The nanobody covers a patch of the acyl-coenzyme A thioesterase THEM4 from Desulfatibacillum where the N-terminal segment, strand and loop residues, and parts of two helices come together. This surface mixes hydrophobic side chains with charges and exposed backbone.

Target sequence: MEETQRIPLPNLEGYNCFACGSANPIGLHMHFFLEGDKVVSDLVLDQNLAGWENLVHGGIISTLMDEIVGWTVITLKRKFFVTRSLNIRYLRPIPVGSKVRVQGKFRSESENGRATIDALLLGPDGRKSATGKAEVAFLSEKRIKEIPQSHQKDMNWLFEQLEIAFNKSALSE

Starting nanobody: DVQLQESGGGLVQAGGSLRLSCAASGSSSRFPYAGWWRQAPGKEREFVARILLGVNTLLADSVKGRFTISIDSAENTLALQMNRLKPEDTAVYYCFARSNRNYWGQGTQVTVSS

Folding the sequences together gives this model.
């Protein structure tokens, strides 16, 4: 039986991001892995994430999609970017307490510095609960210098940690 | 099943150049991550270069400015151009690729004489 290898991706310690930040007390605390050509995150969507009735709020689903898109770009392109658009189709409701998987896949890159990423949310039964399509734009070196220095430092550190994780995984047998 | 095969190794004098190639059999899809590692006698295998999605490259500090990693789109093969070779570059060079699992080639010997 062939086992799919997964690479745990690093997190920013003390970061306050609502989706992935370890320091945000009301955050989702997402953790990410690379599996083949997909970035994935598995998590339980607890009752505090409810929208109507006992169903997960559509905005939480959108947050999962947005975050997986970003981590897909970070992991596979190692570039600074902005999300230009995120189109989401909501297919099946997700009850609170469900274990879900969100996954992102890099689709294509154009010559003008744009890229497309597909996102997919799998519900507790393994069926598609939502799909997303994002377009991102990579930042020029000039634009990168205009963002806060602390942000530049955090991202460059993350790119370095990703190289360490990939090298460590290559040597694991 | 995927198999990686290196070619292009050999003996070269210091200052010379070599080009290594790596071909994959048993797969038609691209690998999101591909690269080169090397192992000198008595040392651990060490990173040389990698390419992500066929375009995003990184080279080890020890070879930066001398080596270039690329994908040959016509042949769909991974290449390592090695210029200004030094005796310290003497090693077995291994092709590496990752998709749902790691794949390693059998290695090709590069020997740089002084």
């Amino acid at each position: 039986m062939e086992e799919t290898q997964r690479i745990p991706l690093p997190n920013l310690e003390g970061y306050n991001c609502f989706a992935c930040g370890s320091a945000n007390p009301i955050g989702l605390h997402m953790h990410f892995f690379l599996e083949g050509d997909k970035v994935v995150s598995d998590l339980v969507l607890d009752q505090n994430l409810a929208g109507w009735e006992n169903l997960v709020h559509g905005g939480i689903i959108s947050t999962l999609m947005d975050e997986i898109v970003g981590w897909t770009v970070i992991t596979l392109k190692r570039k600074f970017f902005v999300t230009r658009s995120l189109n989401i189709r909501y297919l099946r409701p997700i009850p609170v307490g469900s274990k879900v998987r969100v996954q992102g896949k890099f689709r294509s890159e154009s010559e003008n510095g744009r890229a497309t990423i597909d996102a997919l949310l799998l519900g507790p039964d393994g069926r598609k609960s939502a799909t997303g399509k994002a377009e991102v734009a990579f930042l020029s070196e000039k634009r990168i210098k205009e963002i806060p220095q602390s942000h530049q430092k955090d991202m460059n550190w993350l790119f370095e940690q990703l190289e360490i994780a990939f090298n460590k995984s290559a040597l694991s047998e | 099943d995927v198999q990686l095969q290196e070619s292009g190794g050999g003996l070269v004098q210091a200052g010379g150049s070599l080009r290594l190639s790596c071909a994959a059999s048993g797969s038609s899809s691209r690998f999101p991550y591909a690269g080169w590692w090397r192992q000198a006698p008595g040392k651990e295998r060490e990173f040389v270069a990698r390419i992500l999605l066929g375009v995003n490259t990184l080279l080890a500090d020890s070879v930066k400015g001398r080596f270039t990693i690329s994908i040959d789109s016509a042949e769909n093969t991974l290449a390592l151009q090695m210029n200004r070779l030094k005796p310290e570059d003497t090693a077995v060079y291994y092709c590496f690729a990752r998709s749902n699992r790691n794949y390693w080639g059998q290695g090709t010997q590069v020997t740089v004489s002084s």

All structures and binding effects here come from computational prediction, not from experiment. Residues are numbered sequentially along each chain, not by an antibody scheme. Each candidate is built on the current lead, initially the starting nanobody, and compared with it.

## Candidate 1: positions 33 and 50

Methionine in place of Tyr33 (CDR1) and asparagine in place of Arg50 (CDR2) lower predicted affinity. In the lead, Tyr33 rests on target Phe166, while Arg50 forms a salt bridge with target Glu163 despite the nearby positive Arg78. Asparagine gives up that charge pairing, but the candidate has no reliable pose and either substitution could be responsible.

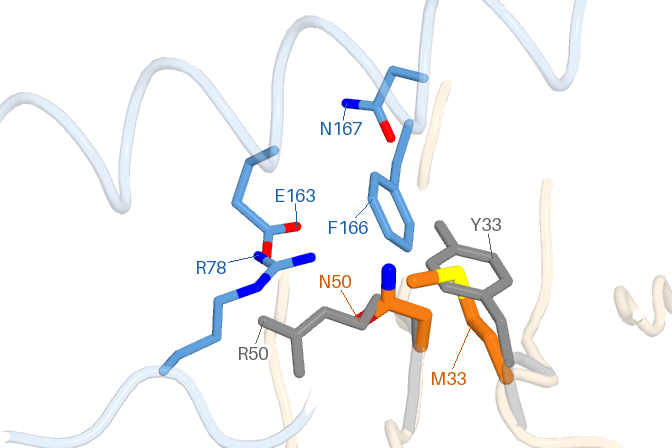
Met33 and Asn50 overlaid on the lead's pose near target Arg78, Glu163 and Phe166, with old side chains gray, new ones orange and target residues blue. Dashes in these pictures mark polar contacts in a single prediction; only those that persist from model to model count as bonds in the text.

## Candidate 2: position 98

With isoleucine in place of Arg98 in CDR3, the model finds binding less likely. Arginine lies against target Ile7 and hydrogen-bonds to Ser169 and the Phe166 backbone. Isoleucine is shorter and has no polar group, which may explain why no dependable pose emerges.

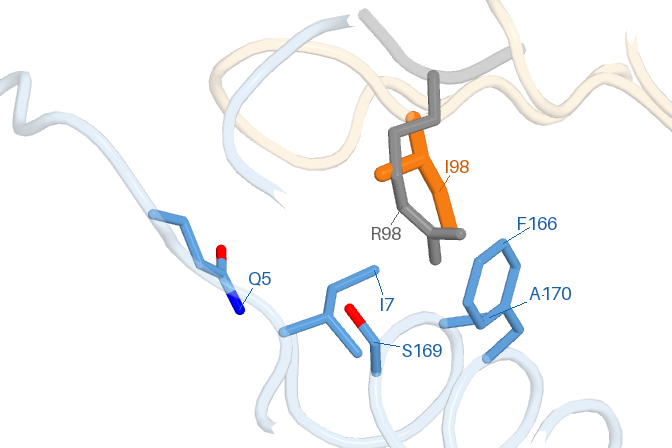
Isoleucine in place of Arg98, near target Ile7, Phe166 and Ser169.

## Candidate 3: positions 32, 50, 55 and 102

Histidines in place of Pro32 and Val55, tryptophan in place of Arg50 and leucine in place of Asn102 together reduce predicted affinity. Tryptophan cannot keep the salt bridge to target Glu163, nor leucine the side-chain hydrogen bonds to target Gln5 and Ser169. With the pose uncertain, no single cause stands out.

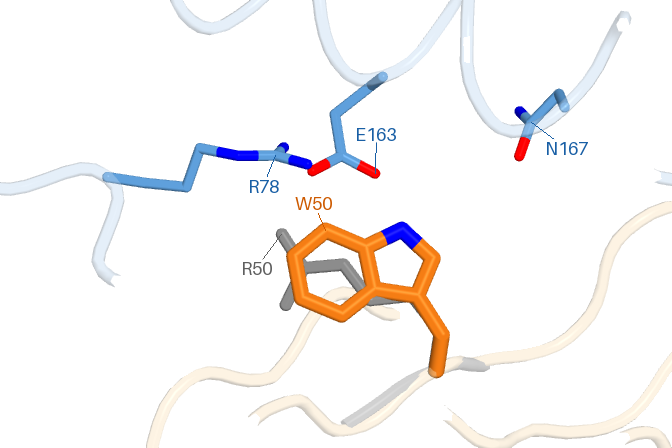
Tryptophan in place of Arg50, overlaid on the lead's pose near target Arg78, Glu163 and Asn167.

## Candidate 4: positions 33 and 101

Predicted affinity falls with phenylalanine in place of Tyr33 and tyrosine in place of Arg101. The first removes only a hydroxyl, and the second replaces a CDR3 residue that just grazes target Gln5. These contacts do not explain why the model cannot settle on a pose.

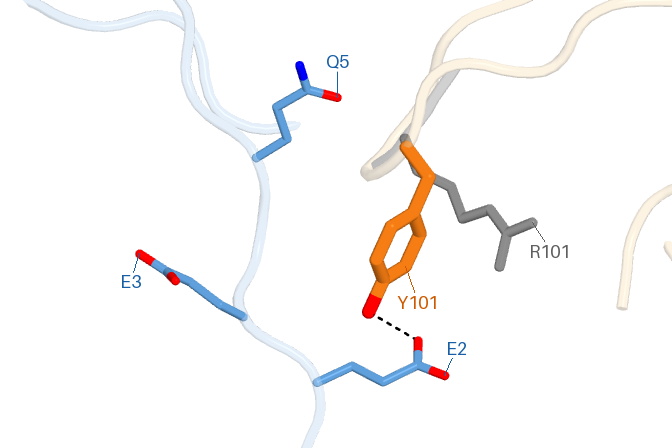
Tyrosine in place of Arg101, near target Glu2, Glu3 and Gln5.

## Candidate 5: positions 32 and 99

Valine in place of Pro32 and lysine in place of Ser99 raise predicted affinity. Valine sits against target Asp37 as proline did, and binder Leu52 gains contact with target Phe166. Yet position 99 loses its backbone hydrogen bond to target Gly36, and other contacts go too, so the reason is unclear. Both substitutions enter the lead.

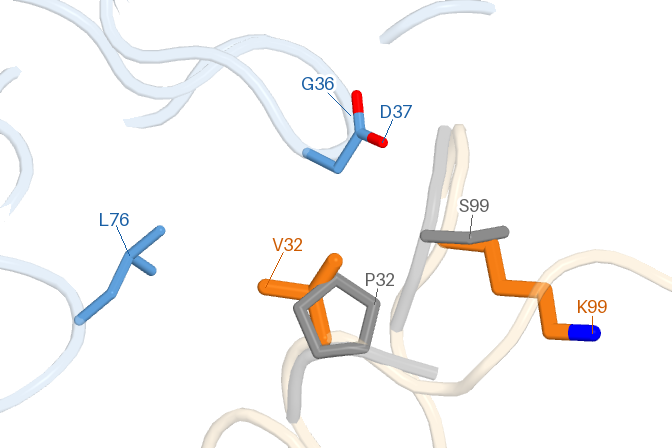
Valine in place of Pro32 and lysine in place of Ser99, near target Gly36, Asp37 and Leu76.

## Candidate 6: position 32

Lysine in place of Val32 makes binding far less likely, by the model. A positive charge might seem suited to neighbouring target Asp37, but no trustworthy pose results. Perhaps this CDR1 site accommodates a compact side chain more easily than a long one.

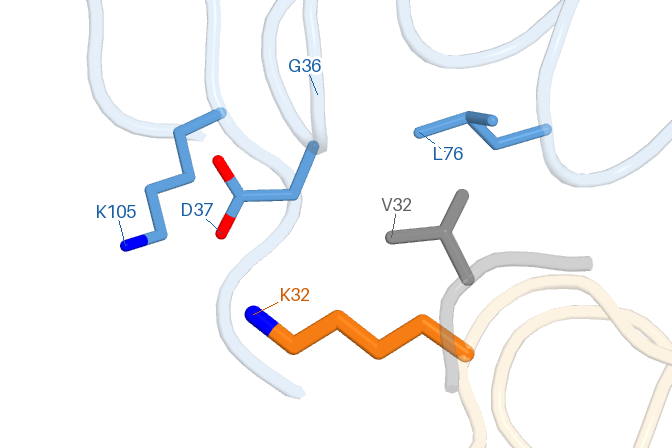
Lysine in place of Val32, overlaid on the lead's pose near target Asp37, Leu76 and Lys105.

## Candidate 7: position 55

Aspartate in place of Val55 in CDR2 gives much higher predicted affinity. Valine only brushes target Lys77, whereas aspartate forms a salt bridge with it. That pairing apparently outweighs repulsion from nearby target Glu109. This becomes the current lead.

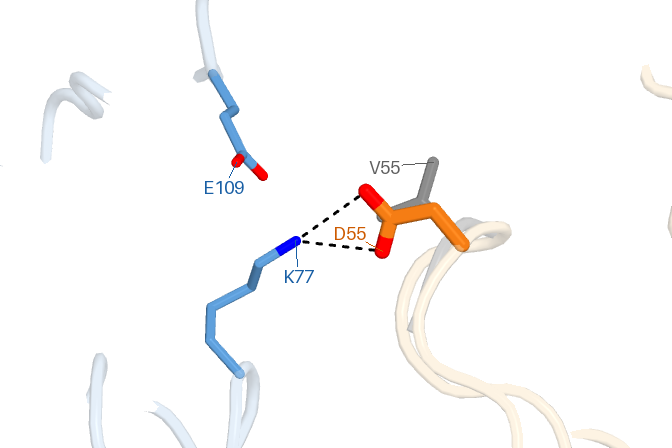
Aspartate in place of Val55, with target Lys77 and Glu109.

## Candidate 8: positions 30 and 33

With methionine in place of Arg30 and valine in place of Tyr33, predicted affinity drops sharply. Arg30 hydrogen-bonds to the backbone of target Phe106, while methionine makes no lasting contact. Valine still touches target Phe166 but lacks tyrosine's hydrogen bond to Asn167. Either loss in CDR1 could matter.

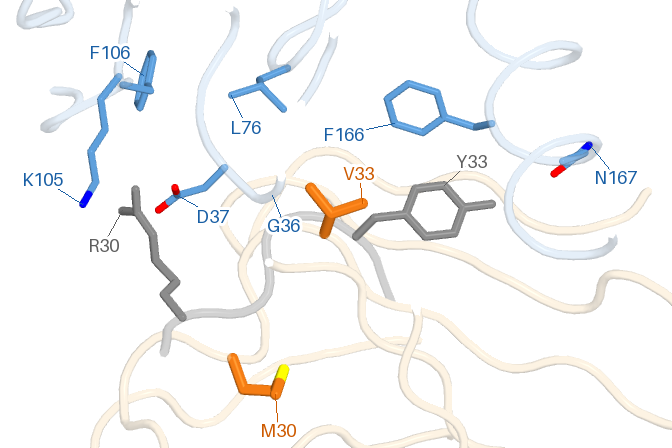
Methionine in place of Arg30 and valine in place of Tyr33, near target Phe106, Phe166 and Asn167.

## Candidate 9: positions 52 and 102

The model finds binding much less likely with valine in place of Leu52 and histidine in place of Asn102. Leucine rests on target Arg78, and asparagine hydrogen-bonds to the backbone of target Ser169. Valine may be too short or histidine too bulky, but the pose is too uncertain to tell.

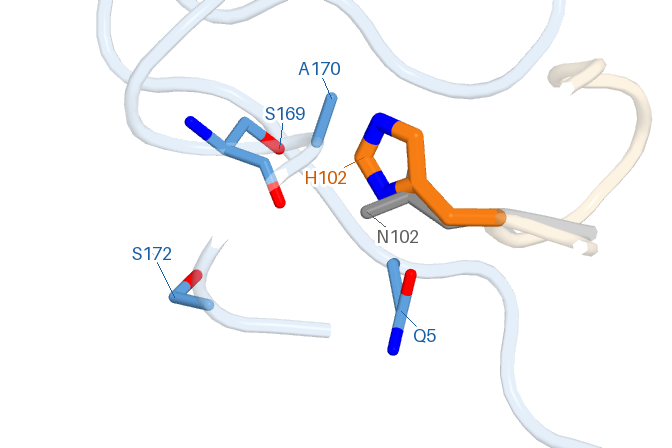
Histidine in place of Asn102, near target Gln5, Ser169 and Ala170.

## Candidate 10: position 98

Tyrosine in place of Arg98 increases predicted affinity. In this lead, arginine touches target Ile7 and hydrogen-bonds to Ser169 and the Gln5 backbone. Tyrosine gives up Ser169 but packs against target Ile7, Leu34 and Gly36 and hydrogen-bonds to the backbone of Gln5, Leu34 and Gly36. A broad ring with a polar tip seems to supply what isoleucine could not. Tyr98 is carried forward.

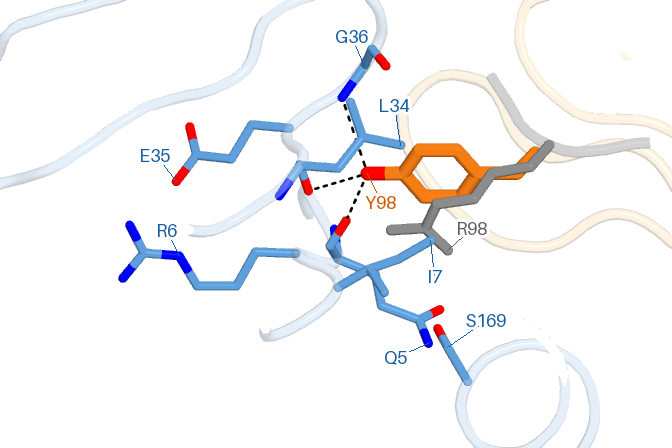
Tyrosine in place of Arg98, among target Gln5, Ile7, Leu34 and Gly36.

## Candidate 11: position 100

Aspartate in place of Asn100 in CDR3 leaves predicted affinity about the same. The backbone hydrogen bond to target Gln5 persists. A hydrogen bond to target Glu2 gives way to charge repulsion, perhaps offset by binder Arg101 forming a salt bridge with that glutamate. The lead stands.

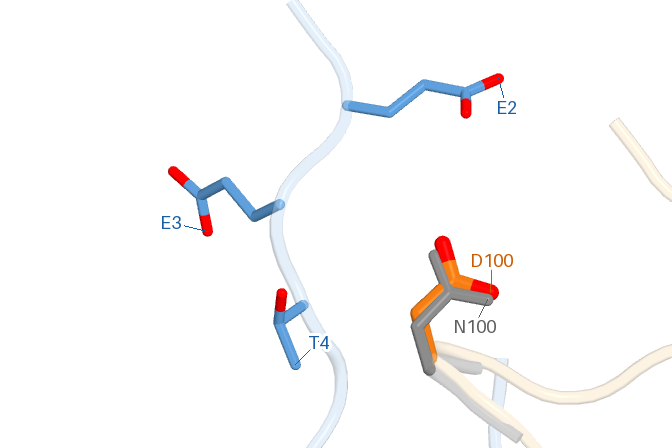
Aspartate in place of Asn100, beside target Glu2, Glu3 and Thr4.

## Candidate 12: positions 33, 52, 53 and 58

Aspartate in place of Tyr33, tyrosine in place of Leu52, methionine in place of Leu53 and glycine in place of Leu58 greatly lower predicted affinity. The original residues cover target Ile7, Leu76, Phe106, Glu163 and Phe166, among others. Disturbing so much packing at once plausibly explains the lack of a reliable pose.

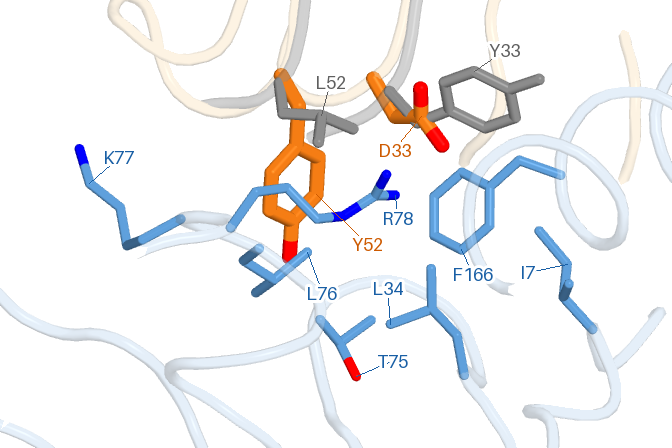
Aspartate in place of Tyr33 and tyrosine in place of Leu52, overlaid on the lead's pose near target Ile7, Leu76, Arg78 and Phe166.

## Candidate 13: positions 32, 53, 55 and 99

Binding is less likely, by the model, with arginine in place of Val32, tryptophan in place of Leu53, histidine in place of Asp55 and aspartate in place of Lys99. Arginine gains a salt bridge to target Asp37, and tryptophan retains packing on target Leu76 and Phe106. Histidine, however, forfeits the salt bridge to target Lys77, a plausible but untested cause.

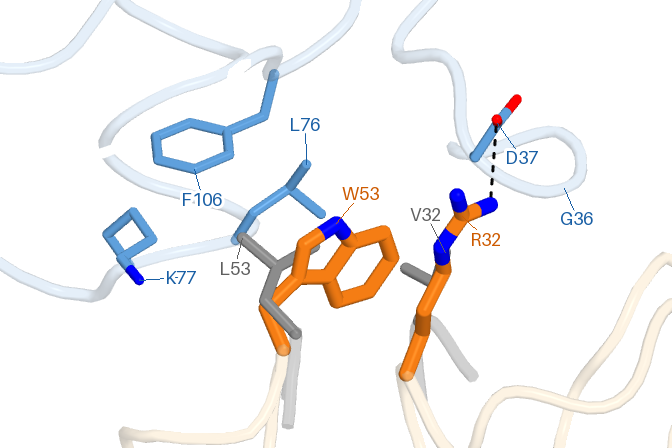
Arginine in place of Val32 and tryptophan in place of Leu53, near target Asp37, Leu76 and Phe106.

## Candidate 14: position 53

Proline in place of Leu53 barely moves predicted affinity. Packing on target Leu76, Lys77 and Phe106 gives way to a backbone hydrogen bond with Lys77, and binder Asp55 loses its salt bridge. The contacts do not explain why this costs so little. Leucine stays.

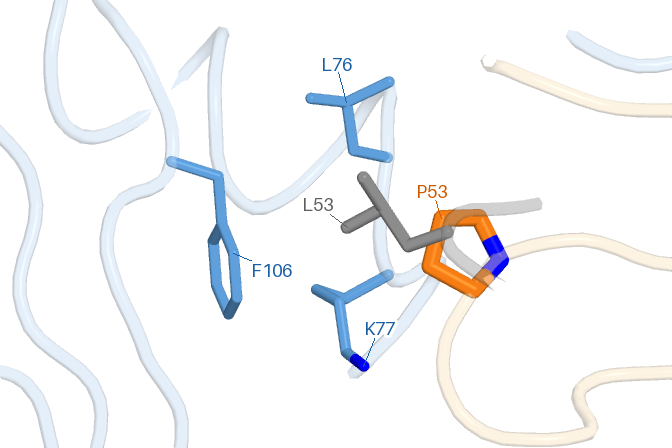
Proline in place of Leu53, near target Leu76, Lys77 and Phe106.

## Candidate 15: position 103

With phenylalanine in place of Tyr103, predicted affinity is essentially unchanged. This CDR3 tyrosine only skims target Glu2 and phenylalanine makes no stable contact, so the hydroxyl probably contributes little. The lead keeps tyrosine.

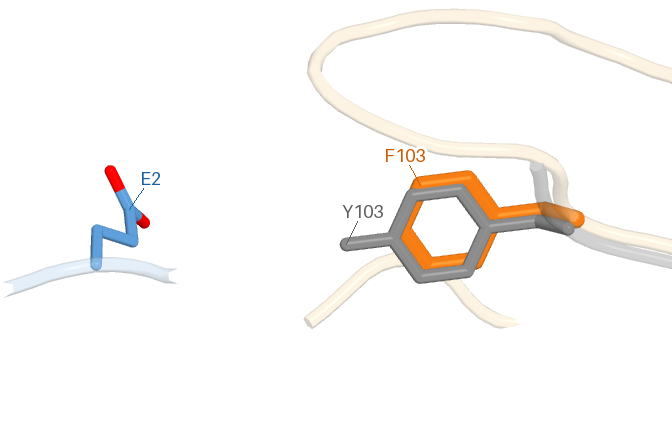
Phenylalanine in place of Tyr103, with target Glu2.

## Candidate 16: position 33

Histidine in place of Tyr33 is about as likely to bind, by the model. It keeps the packing on target Phe166 but loses the hydrogen bond to that residue's backbone and the contact with target Ile7, suggesting both are dispensable. The substitution is not adopted.

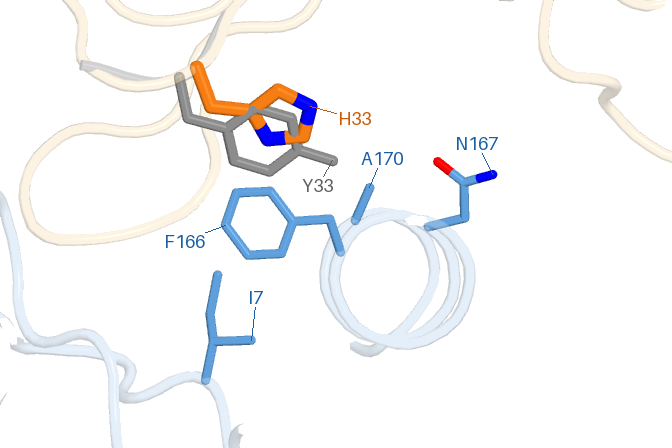
Histidine in place of Tyr33, near target Ile7, Phe166 and Asn167.

## Candidate 17: positions 28, 33, 58 and 100

Isoleucines in place of Ser28 and Tyr33, tyrosine in place of Leu58 and aspartate in place of Asn100 yield higher predicted affinity. Position 28 makes no lasting contact before or after. Ile33 keeps the packing on target Phe166, Tyr58 that on Glu163, and Asp100 the backbone bond to Gln5. Binder Phe47 and Asn56 gain packing on target Asn167 and Arg78, respectively. Asp100 was neutral alone, and the gain cannot be assigned to any one substitution. All are kept.

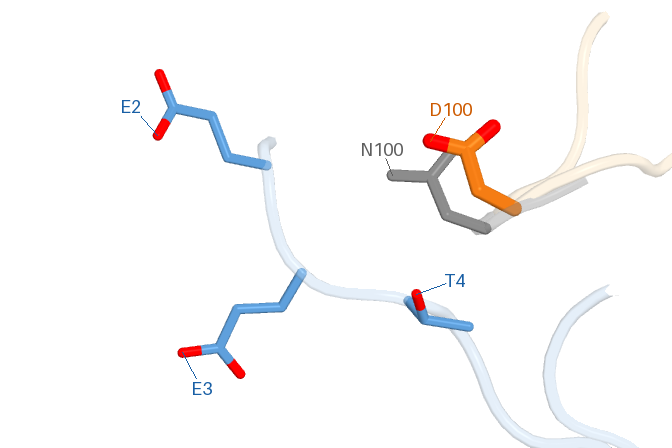
Aspartate in place of Asn100, shown with target Glu2, Glu3 and Thr4.

## What the predictions favor

Candidate 17 is the best design overall, with a confidently modelled interface and much higher predicted affinity than the start. It carries Ile28, Val32, Ile33, Asp55, Tyr58, Tyr98, Lys99 and Asp100.

Final nanobody: DVQLQESGGGLVQAGGSLRLSCAASGSISRFVIAGWWRQAPGKEREFVARILLGDNTYLADSVKGRFTISIDSAENTLALQMNRLKPEDTAVYYCFAYKDRNYWGQGTQVTVSS

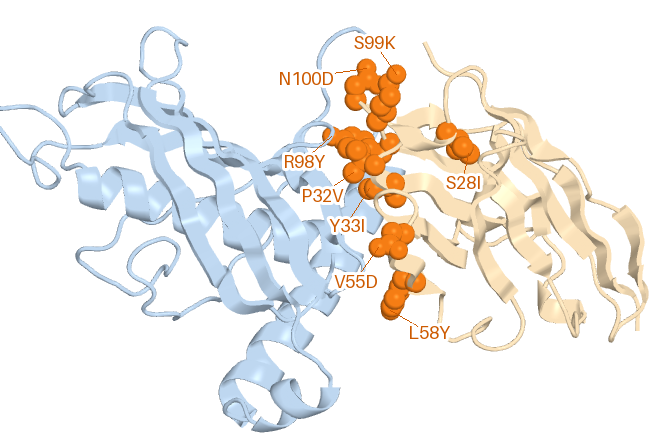
The final complex, with the target pale blue, the binder pale orange and side chains that differ from the start as orange spheres.

The predictions most clearly favor an acidic side chain at binder position 55, facing target Lys77, and a hydrogen-bonding aromatic at 98, among target Gln5, Ile7, Leu34 and Gly36. They also support a compact residue at 32 and packing from 33 onto target Phe166, which need not be aromatic.

The modelled interface further rests on binder Leu52 and Leu53 around target Leu76, Arg50 and Tyr58 at target Glu163, and Asn102 bonding to target Gln5 and the C-terminal helix. Binder Trp37, Phe47, Phe96 and Trp104 cover that helix but are never varied. Positions 53, 100 and 103 tolerate the single substitutions tried.

The predictions argue against lysine at 32 and isoleucine at 98. Replacing Arg30, Arg50, Leu52 or Asn102 also looks risky, though each is only changed in combination. An opposite charge nearby does not by itself promise higher predicted affinity, since the side chain probably has to fit the site as well.